Designing a nanobody against DecR

The target is the bacterial DNA-binding transcriptional activator DecR.

Target sequence: MAKHDAASEPLDKFDRAILDLVQRDNTTPLRLMAEQVNLSTAAVQRRIKRMEERGVITGNVAIVDPTAVGRPITIIVEVMAERTSIEALEAMKAHFAVPEVQQCYYVTGEVDFVLVLTVASMQEYQALARRLFAENANVTWFKTIVALDRVKVGLDVPSMPGH

Starting nanobody, numbered sequentially along the chain: QVQLQESGGGLVQPGGSLRLSCAASGFTLPTVSESWVRQAPGEGREWVSSIEADTGNTYYADSVKGRFTIARDNVKNTLYLLMDSLKSDDTAVYYCAKLTVDIERLIYNKYWGQGTQVTVSS

Co-folded model of the target and the binder:
Amino acid sequence: MAKHDAASEPLDKFDRAILDLVQRDNTTPLRLMAEQVNLSTAAVQRRIKRMEERGVITGNVAIVDPTAVGRPITIIVEVMAERTSIEALEAMKAHFAVPEVQQCYYVTGEVDFVLVLTVASMQEYQALARRLFAENANVTWFKTIVALDRVKVGLDVPSMPGH
Amino acid sequence: QVQLQESGGGLVQPGGSLRLSCAASGFTLPTVSESWVRQAPGEGREWVSSIEADTGNTYYADSVKGRFTIARDNVKNTLYLLMDSLKSDDTAVYYCAKLTVDIERLIYNKYWGQGTQVTVSS
């Protein structure tokens, strides 16, 4: 994954308009995007490539329905760590980097991590929780929250001011 | 008040055996699993073995498979670790741990004992 360059030029209004389009549908033809943002197709393509190189666009992937692939259960887990040294936290971050963990956040407040998991069954979750939390010597506490519905799930980011 | 108390540690020669015990008292919430964890000098804690309360299934770290056996006596409410073929890198403080669950809230809490020293030295 490309690293953000802190010295990069700010995004202009054309970059932001392109980002809105690609976040809605990254298969939108370049010609259509160019019409909508009032640029040539070459300019749109160059801007997209530059945003990929700069790490503004960090990936281009399909979004998959977990239920359709046999993973209908979404679980949110709140985790409390015993030791919060840099080394201990980095070890936990690495330990949680497994395919079933869709998202992992190191957070402020009452707990240390919040994870979002997708699993095929509660039996699978129990085995996963054993490996990730019960067998983790730095976990003192965790709470399991089973999502009843995926009401809105997405990673799109509003890029235009005033939203 | 909940309490876990380890015993059975000591000094042993390489190739020797020890049995650790962990007595539990004061727990009112259901047990999910019980574990042994060890900490060598200057190192972090390392999970060693676990046993699930409802199935009796056992799990072992690769470093101890075939040498260590975890067992539970439900009548005495005591967890054991039988350690055979001990090596110098098994030297550590051994802690027992118990994971409980508040089934209504799905909150899991882990409790630790005070630890017992195992030293493997020739």

Nothing here is measured in a lab: the structures and the effects on binding are all computed predictions.

1. Q: What does I107→F + N109→F do in the nanobody's CDR3 loop? A: It is predicted to weaken binding, so the starting design remains the baseline. F107 rests against target W141 and K143, as isoleucine does, and F109 only grazes target T140 and W141, like asparagine. The larger rings find no new partners, while the binder's neighbouring K110 loses its packing against target A134 and T140.

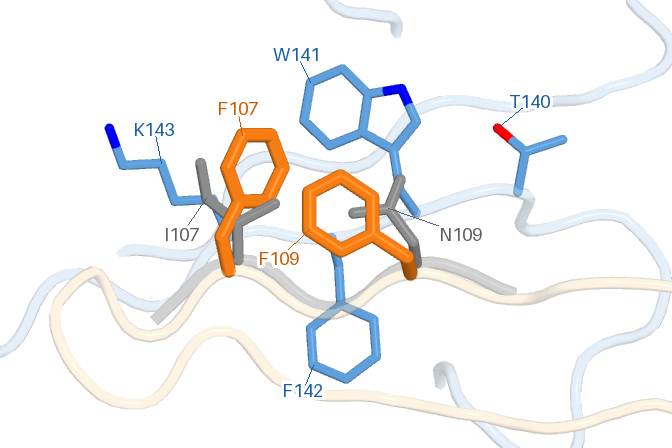
I107→F + N109→F, with old side chains in gray, new ones in orange, and target T140, W141, F142 and K143 in blue. These views use one predicted model apiece and draw its polar contacts as dashes; some don't hold up in repeat predictions, and the text doesn't count them.

2. Q: How does S50→Y + Y108→R fare? A: This variant is predicted to bind far worse. In the baseline, CDR3's Y108 packs against target F142 and pairs with it through a backbone hydrogen bond, while CDR2's S50 just brushes target E135. The variant cannot be placed reliably, so lost aromatic packing and crowding at position 50 are only possible explanations.

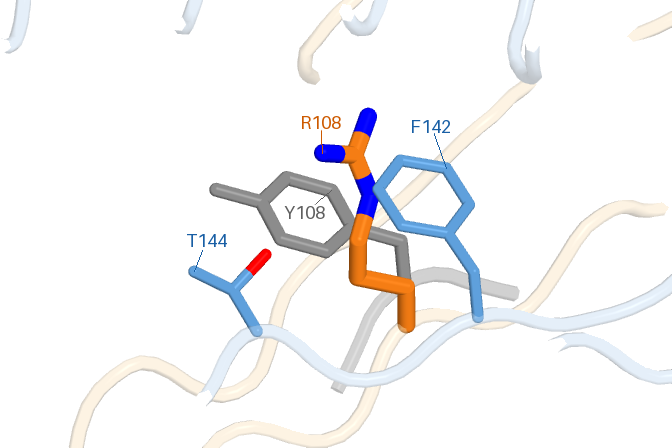
Y108→R laid onto the baseline's pose, beside target F142 and T144.

3. Q: What about S50→T + E52→D, both in CDR2? A: The pair is predicted to weaken binding. T50 stays at the fringe of target E135, but the salt bridge from binder E52 to target R130 disappears. Aspartate has the same charge and is one carbon shorter, which suggests that reach matters here.

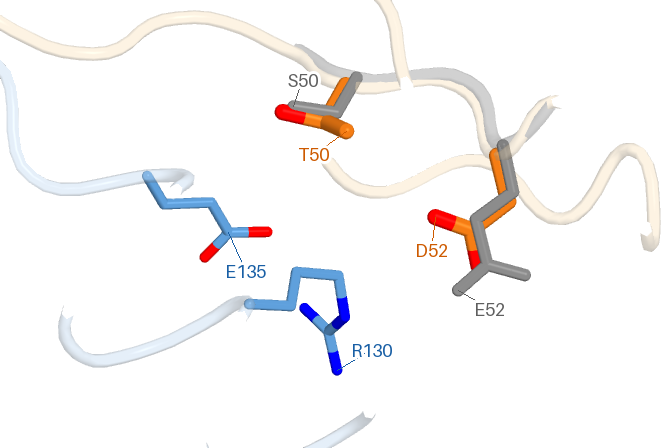
S50→T + E52→D, with target R130 and E135.

4. Q: What follows from Y59→I + Y108→F? A: These swaps are predicted to weaken binding sharply. One removes the CDR2 ring that lies against target R130, and the other takes the hydroxyl off the ring beside target F142. Aromatic faces often suit arginine, so isoleucine may be a poor substitute, but there is no dependable structure to check this against.

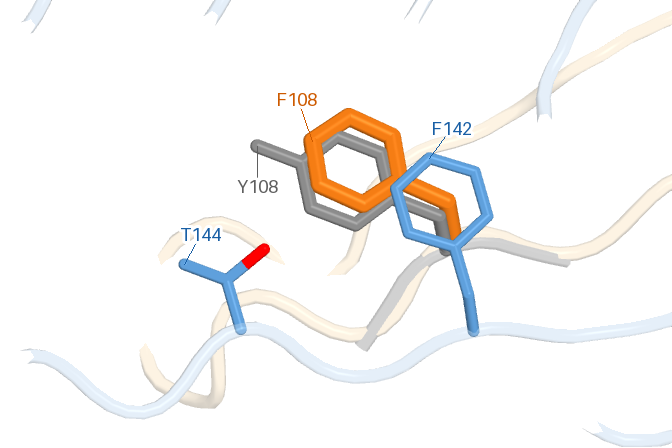
Y108→F, with target F142 and T144.

5. Q: And Y108→F + K110→I? A: The design is predicted to bind worse. F108 keeps tyrosine's contacts with target F142. At binder position 110, lysine donates hydrogen bonds to the backbone of target F133, A134, N136 and V139, which isoleucine's side chain cannot do. I110 retains the backbone pairing with target T140 and packs against A134, V139 and F142, and binder W47 gains a hydrogen bond to target E135. These apparently do not make up for the lost network.

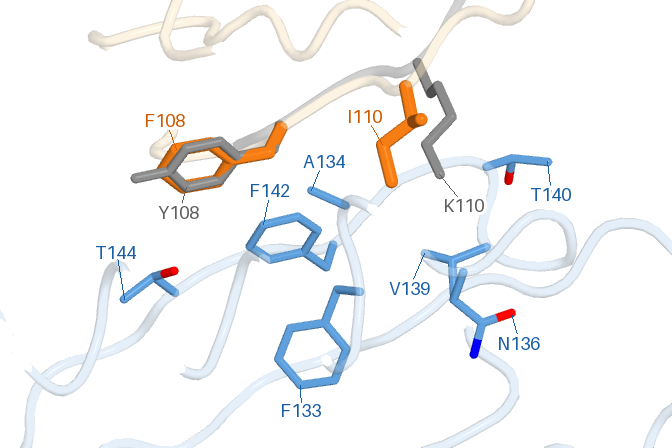
Y108→F + K110→I, with target residues including F133, A134, N136, V139 and F142.

6. Q: What happens with L106→Y + I107→D in CDR3? A: This step is predicted to weaken binding. D107 stays against target W141 and K143 and adds a hydrogen bond to W141. Y106 keeps the backbone bond to target T144 but loses leucine's packing there, a loss that may outweigh the new bond.

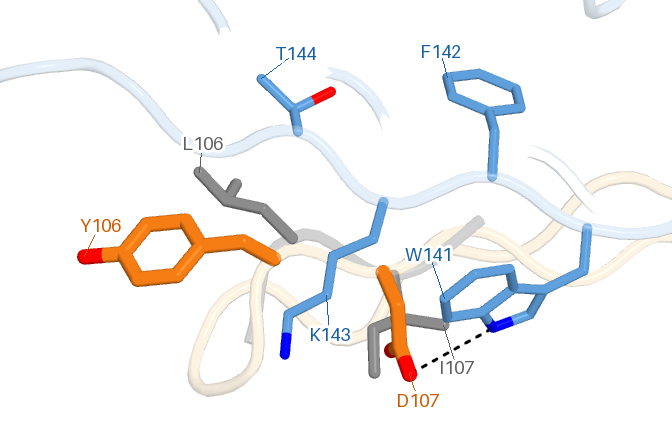
L106→Y + I107→D, with target W141, F142, K143 and T144.

7. Q: How does R105→L + Y108→R compare with the baseline? A: It is predicted to bind much worse. CDR3's R105 only skims target K143 and T144, so losing the Y108 ring from target F142 is the likelier cause, echoing step 2. Neither step isolates that swap or yields a trustworthy complex.

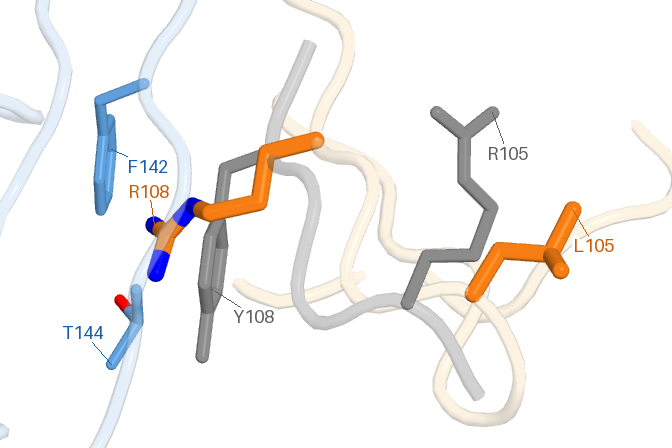
R105→L + Y108→R laid onto the baseline's pose, with target F142 and T144.

8. Q: What does R105→Q + Y108→L do? A: It is predicted to weaken binding greatly, and the nanobody's placement becomes uncertain. Leucine keeps position 108 hydrophobic but offers target F142 no flat ring. Shape may therefore matter, although the swap at 105 could also contribute.

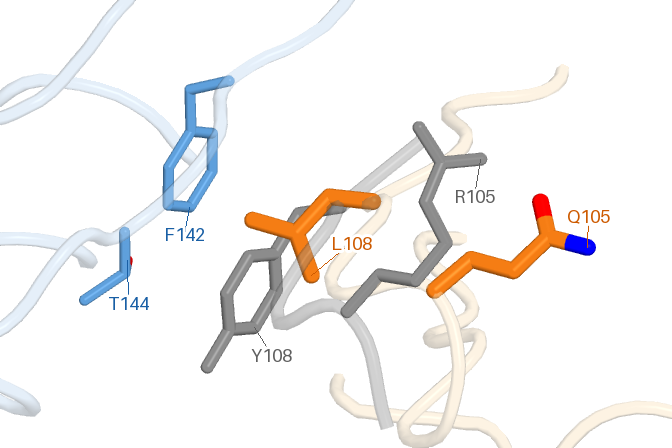
R105→Q + Y108→L overlaid on the baseline's pose, near target F142 and T144.

9. Q: What comes of L106→S + K110→T? A: The variant is predicted to bind far worse, with no reliable bound arrangement. Serine offers little to replace leucine's packing on target T144, and threonine is probably too short to reach the target backbone that lysine bonds to. Either change could be costly.

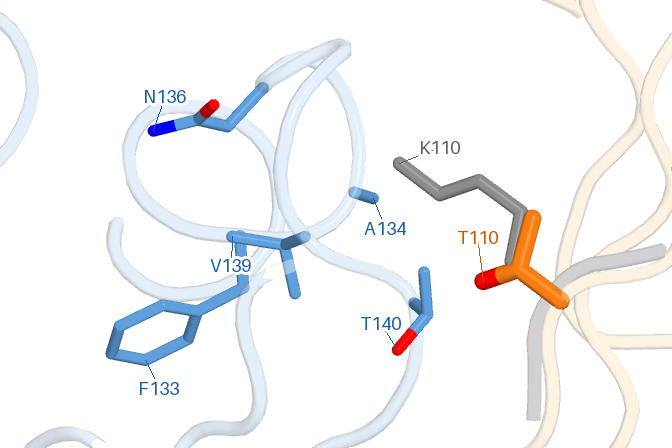
K110→T laid onto the baseline's pose, with target F133, A134, N136, V139 and T140.

10. Q: How about L99→F + Y108→M? A: Together they are predicted to weaken binding severely. Both original CDR3 residues lean on target F142, so this step reshapes two of its partners at once. That may spoil the fit around its ring, but the modelled complex is too uncertain to show how.

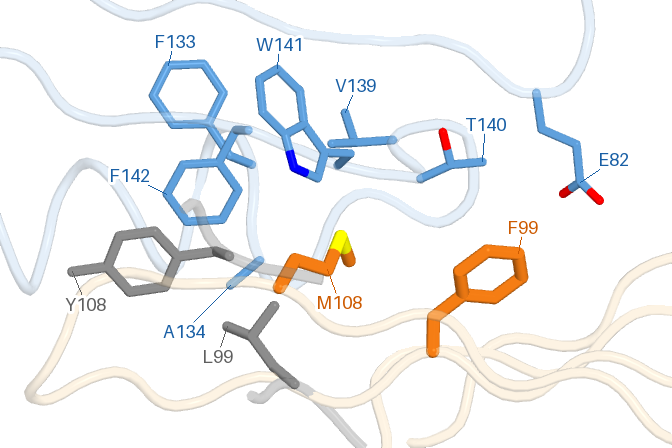
L99→F + Y108→M, with target residues including F133, A134, W141 and F142.

11. Q: What is the effect of L99→M + R105→Y? A: The pair is predicted to strengthen binding, and both swaps enter the baseline. M99 keeps the contact with target F142 and also reaches A134, plausibly because methionine is longer and more flexible than leucine. Y105, like arginine before it, hardly meets target K143 and T144. The visible gain is at 99, though neither swap is tested alone.

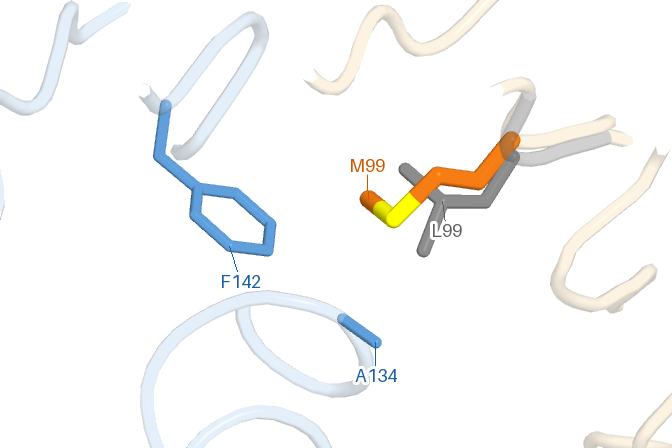
L99→M, with target A134 and F142.

12. Q: Where does S33→V + M99→I lead? A: The result is predicted to bind far worse than the new baseline, and it has no dependable placement. CDR1's S33 sits at the edge of target A134, against which M99 packs. Both replacements branch close to the backbone and may fit this spot poorly, and isoleucine also lacks methionine's reach.

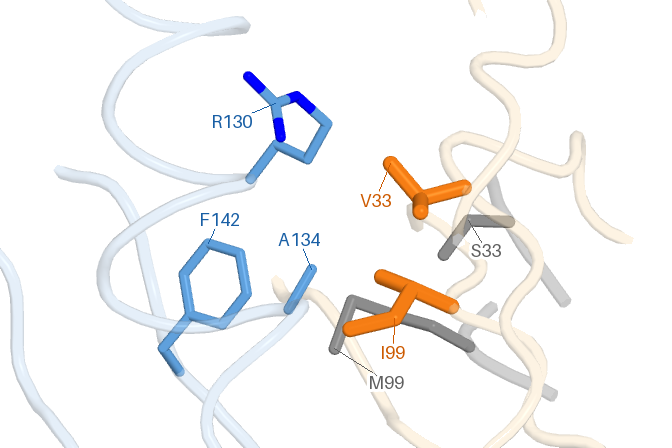
S33→V + M99→I, with target R130, A134 and F142.

13. Q: What does Y59→D + L106→Q bring? A: It is predicted to weaken binding by a wide margin. The binder gives up the ring against target R130 and the leucine against target T144. Aspartate could in principle pair with arginine, but no convincing complex emerges. As in steps 4, 6 and 9, the original packing may be hard to replace.

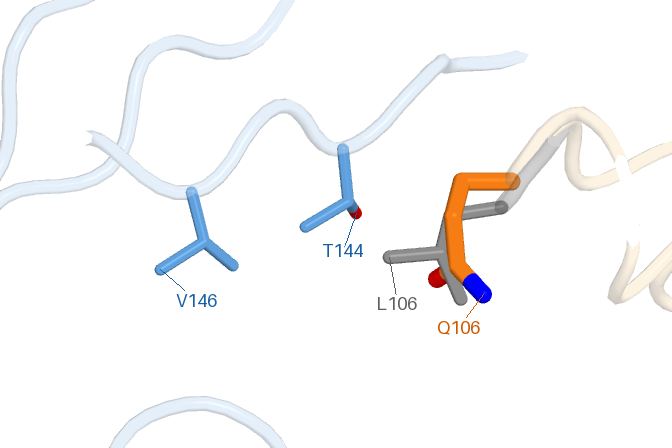
L106→Q, with target T144 and V146.

14. Q: How does I107→E + N109→R turn out? A: This design is predicted to bind better and becomes the baseline. E107 preserves the packing against target W141 and K143 while adding a salt bridge to K143. R109 settles against target W141, which asparagine only grazed. Long charged side chains can offer both packing and electrostatics, so either swap or both may help.

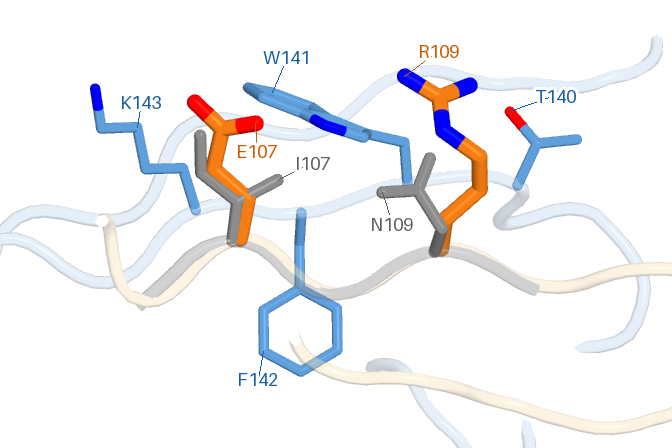
I107→E + N109→R, with target T140, W141, F142 and K143.

15. Q: What happens with L29→E + I103→E? A: Predicted binding is about the same, and the baseline stands. Neither position 29 in CDR1 nor 103 in CDR3 makes lasting contact with the target before or after, which probably explains why two added charges matter so little.

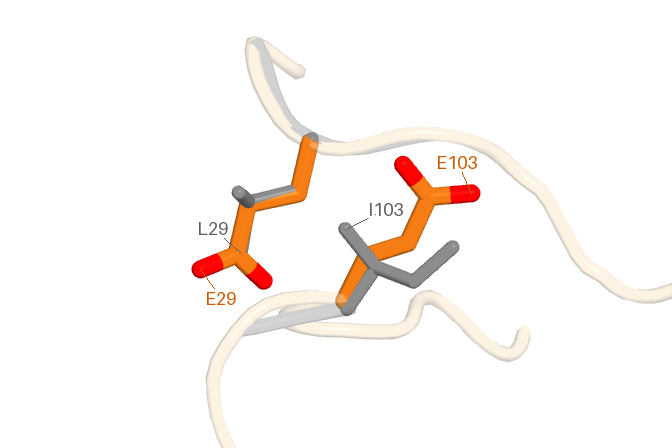
L29→E + I103→E, with no target residue near enough to draw.

16. Q: And L29→E + T100→V? A: The variant is predicted to bind about as well as the baseline, and the swaps are not kept. Binder position 100 lies next to M99, yet neither threonine nor valine there engages the target consistently. Nor does E29.

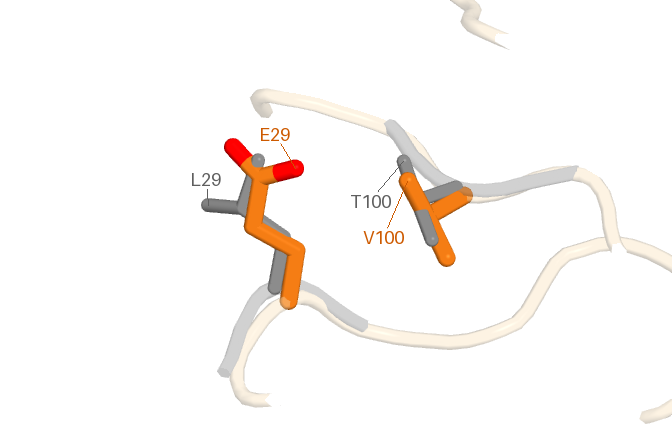
L29→E + T100→V, with no target residue within drawing range.

17. Q: What does M99→L + E107→K do? A: It is predicted to weaken binding. Leucine still meets target F142 but gives up A134. K107 retains the packing on target W141 and K143, but puts a positive charge beside another where there was a salt bridge. Both losses fit the readings of steps 11 and 14, though their shares cannot be separated.

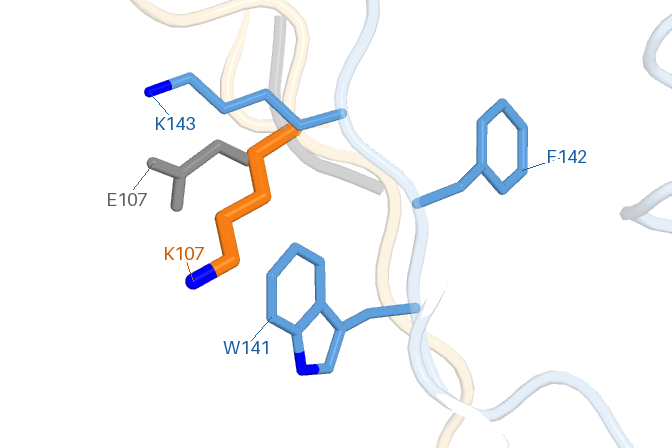
E107→K, with target W141, F142 and K143.

18. Q: How does Y105→Q + E107→F fare? A: The design is predicted to bind much worse. F107 lies against target W141 and K143 without the salt bridge, and binder K110 loses its hydrogen bond to the backbone of target V139. Position 105 remains peripheral. Step 1 also combines F107 with lost K110 contacts, hinting that a bulky ring here disturbs the loop.

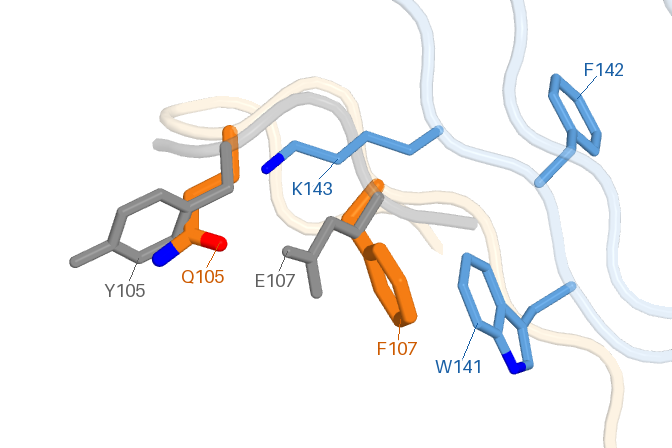
Y105→Q + E107→F, with target W141, F142 and K143.

The best design is the baseline from step 14, carrying L99→M + R105→Y + I107→E + N109→R. It is predicted to bind far better than the starting nanobody.

Final sequence: QVQLQESGGGLVQPGGSLRLSCAASGFTLPTVSESWVRQAPGEGREWVSSIEADTGNTYYADSVKGRFTIARDNVKNTLYLLMDSLKSDDTAVYYCAKMTVDIEYLEYRKYWGQGTQVTVSS

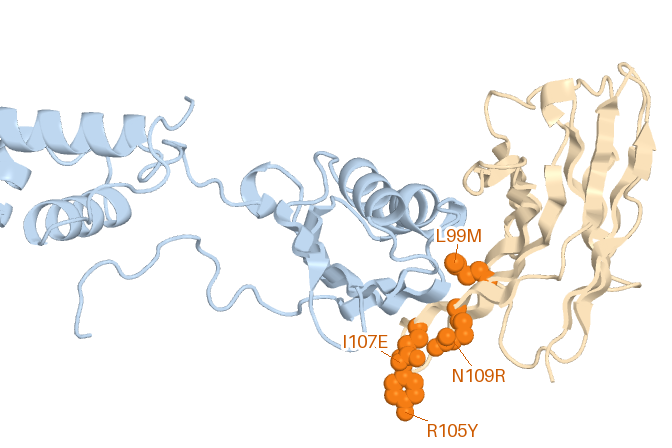
The final complex, with the target in pale blue, the binder in pale orange, and side chains that differ from the start as orange spheres.

What does DecR want from a binder? The predictions favor a CDR3 that runs along the target strand from T140 to T144, with binder positions 106, 108 and 110 making backbone hydrogen bonds to target T144, F142 and T140, respectively. On that frame they favor leucine at 106 for packing, an aromatic ring at 108, and lysine at 110 to bond with the backbone of target A134, N136 and V139. In between, glutamate at 107 complements target K143, and arginine at 109 covers target W141.

Around this core, the favored design has a flexible methionine at 99 spanning target A134 and F142, while binder E52 and Y59 offer target R130 a long acid and a ring. Framework W47 and W112 rest on target E135 and A137. Framework R45 ends up near the like charge of target R83, a possible liability that no step tests. The contacts give no clear role to binder Y105, and the swaps tried at 29, 100 and 103 make little predicted difference.

Because every swap comes paired with another, these preferences are inferences. With that caution, the predictions argue against shortening the acid at 52, removing the rings at 59 or 108, replacing L106 or K110, and putting phenylalanine or isoleucine at 99 or a positive charge or bulky ring at 107.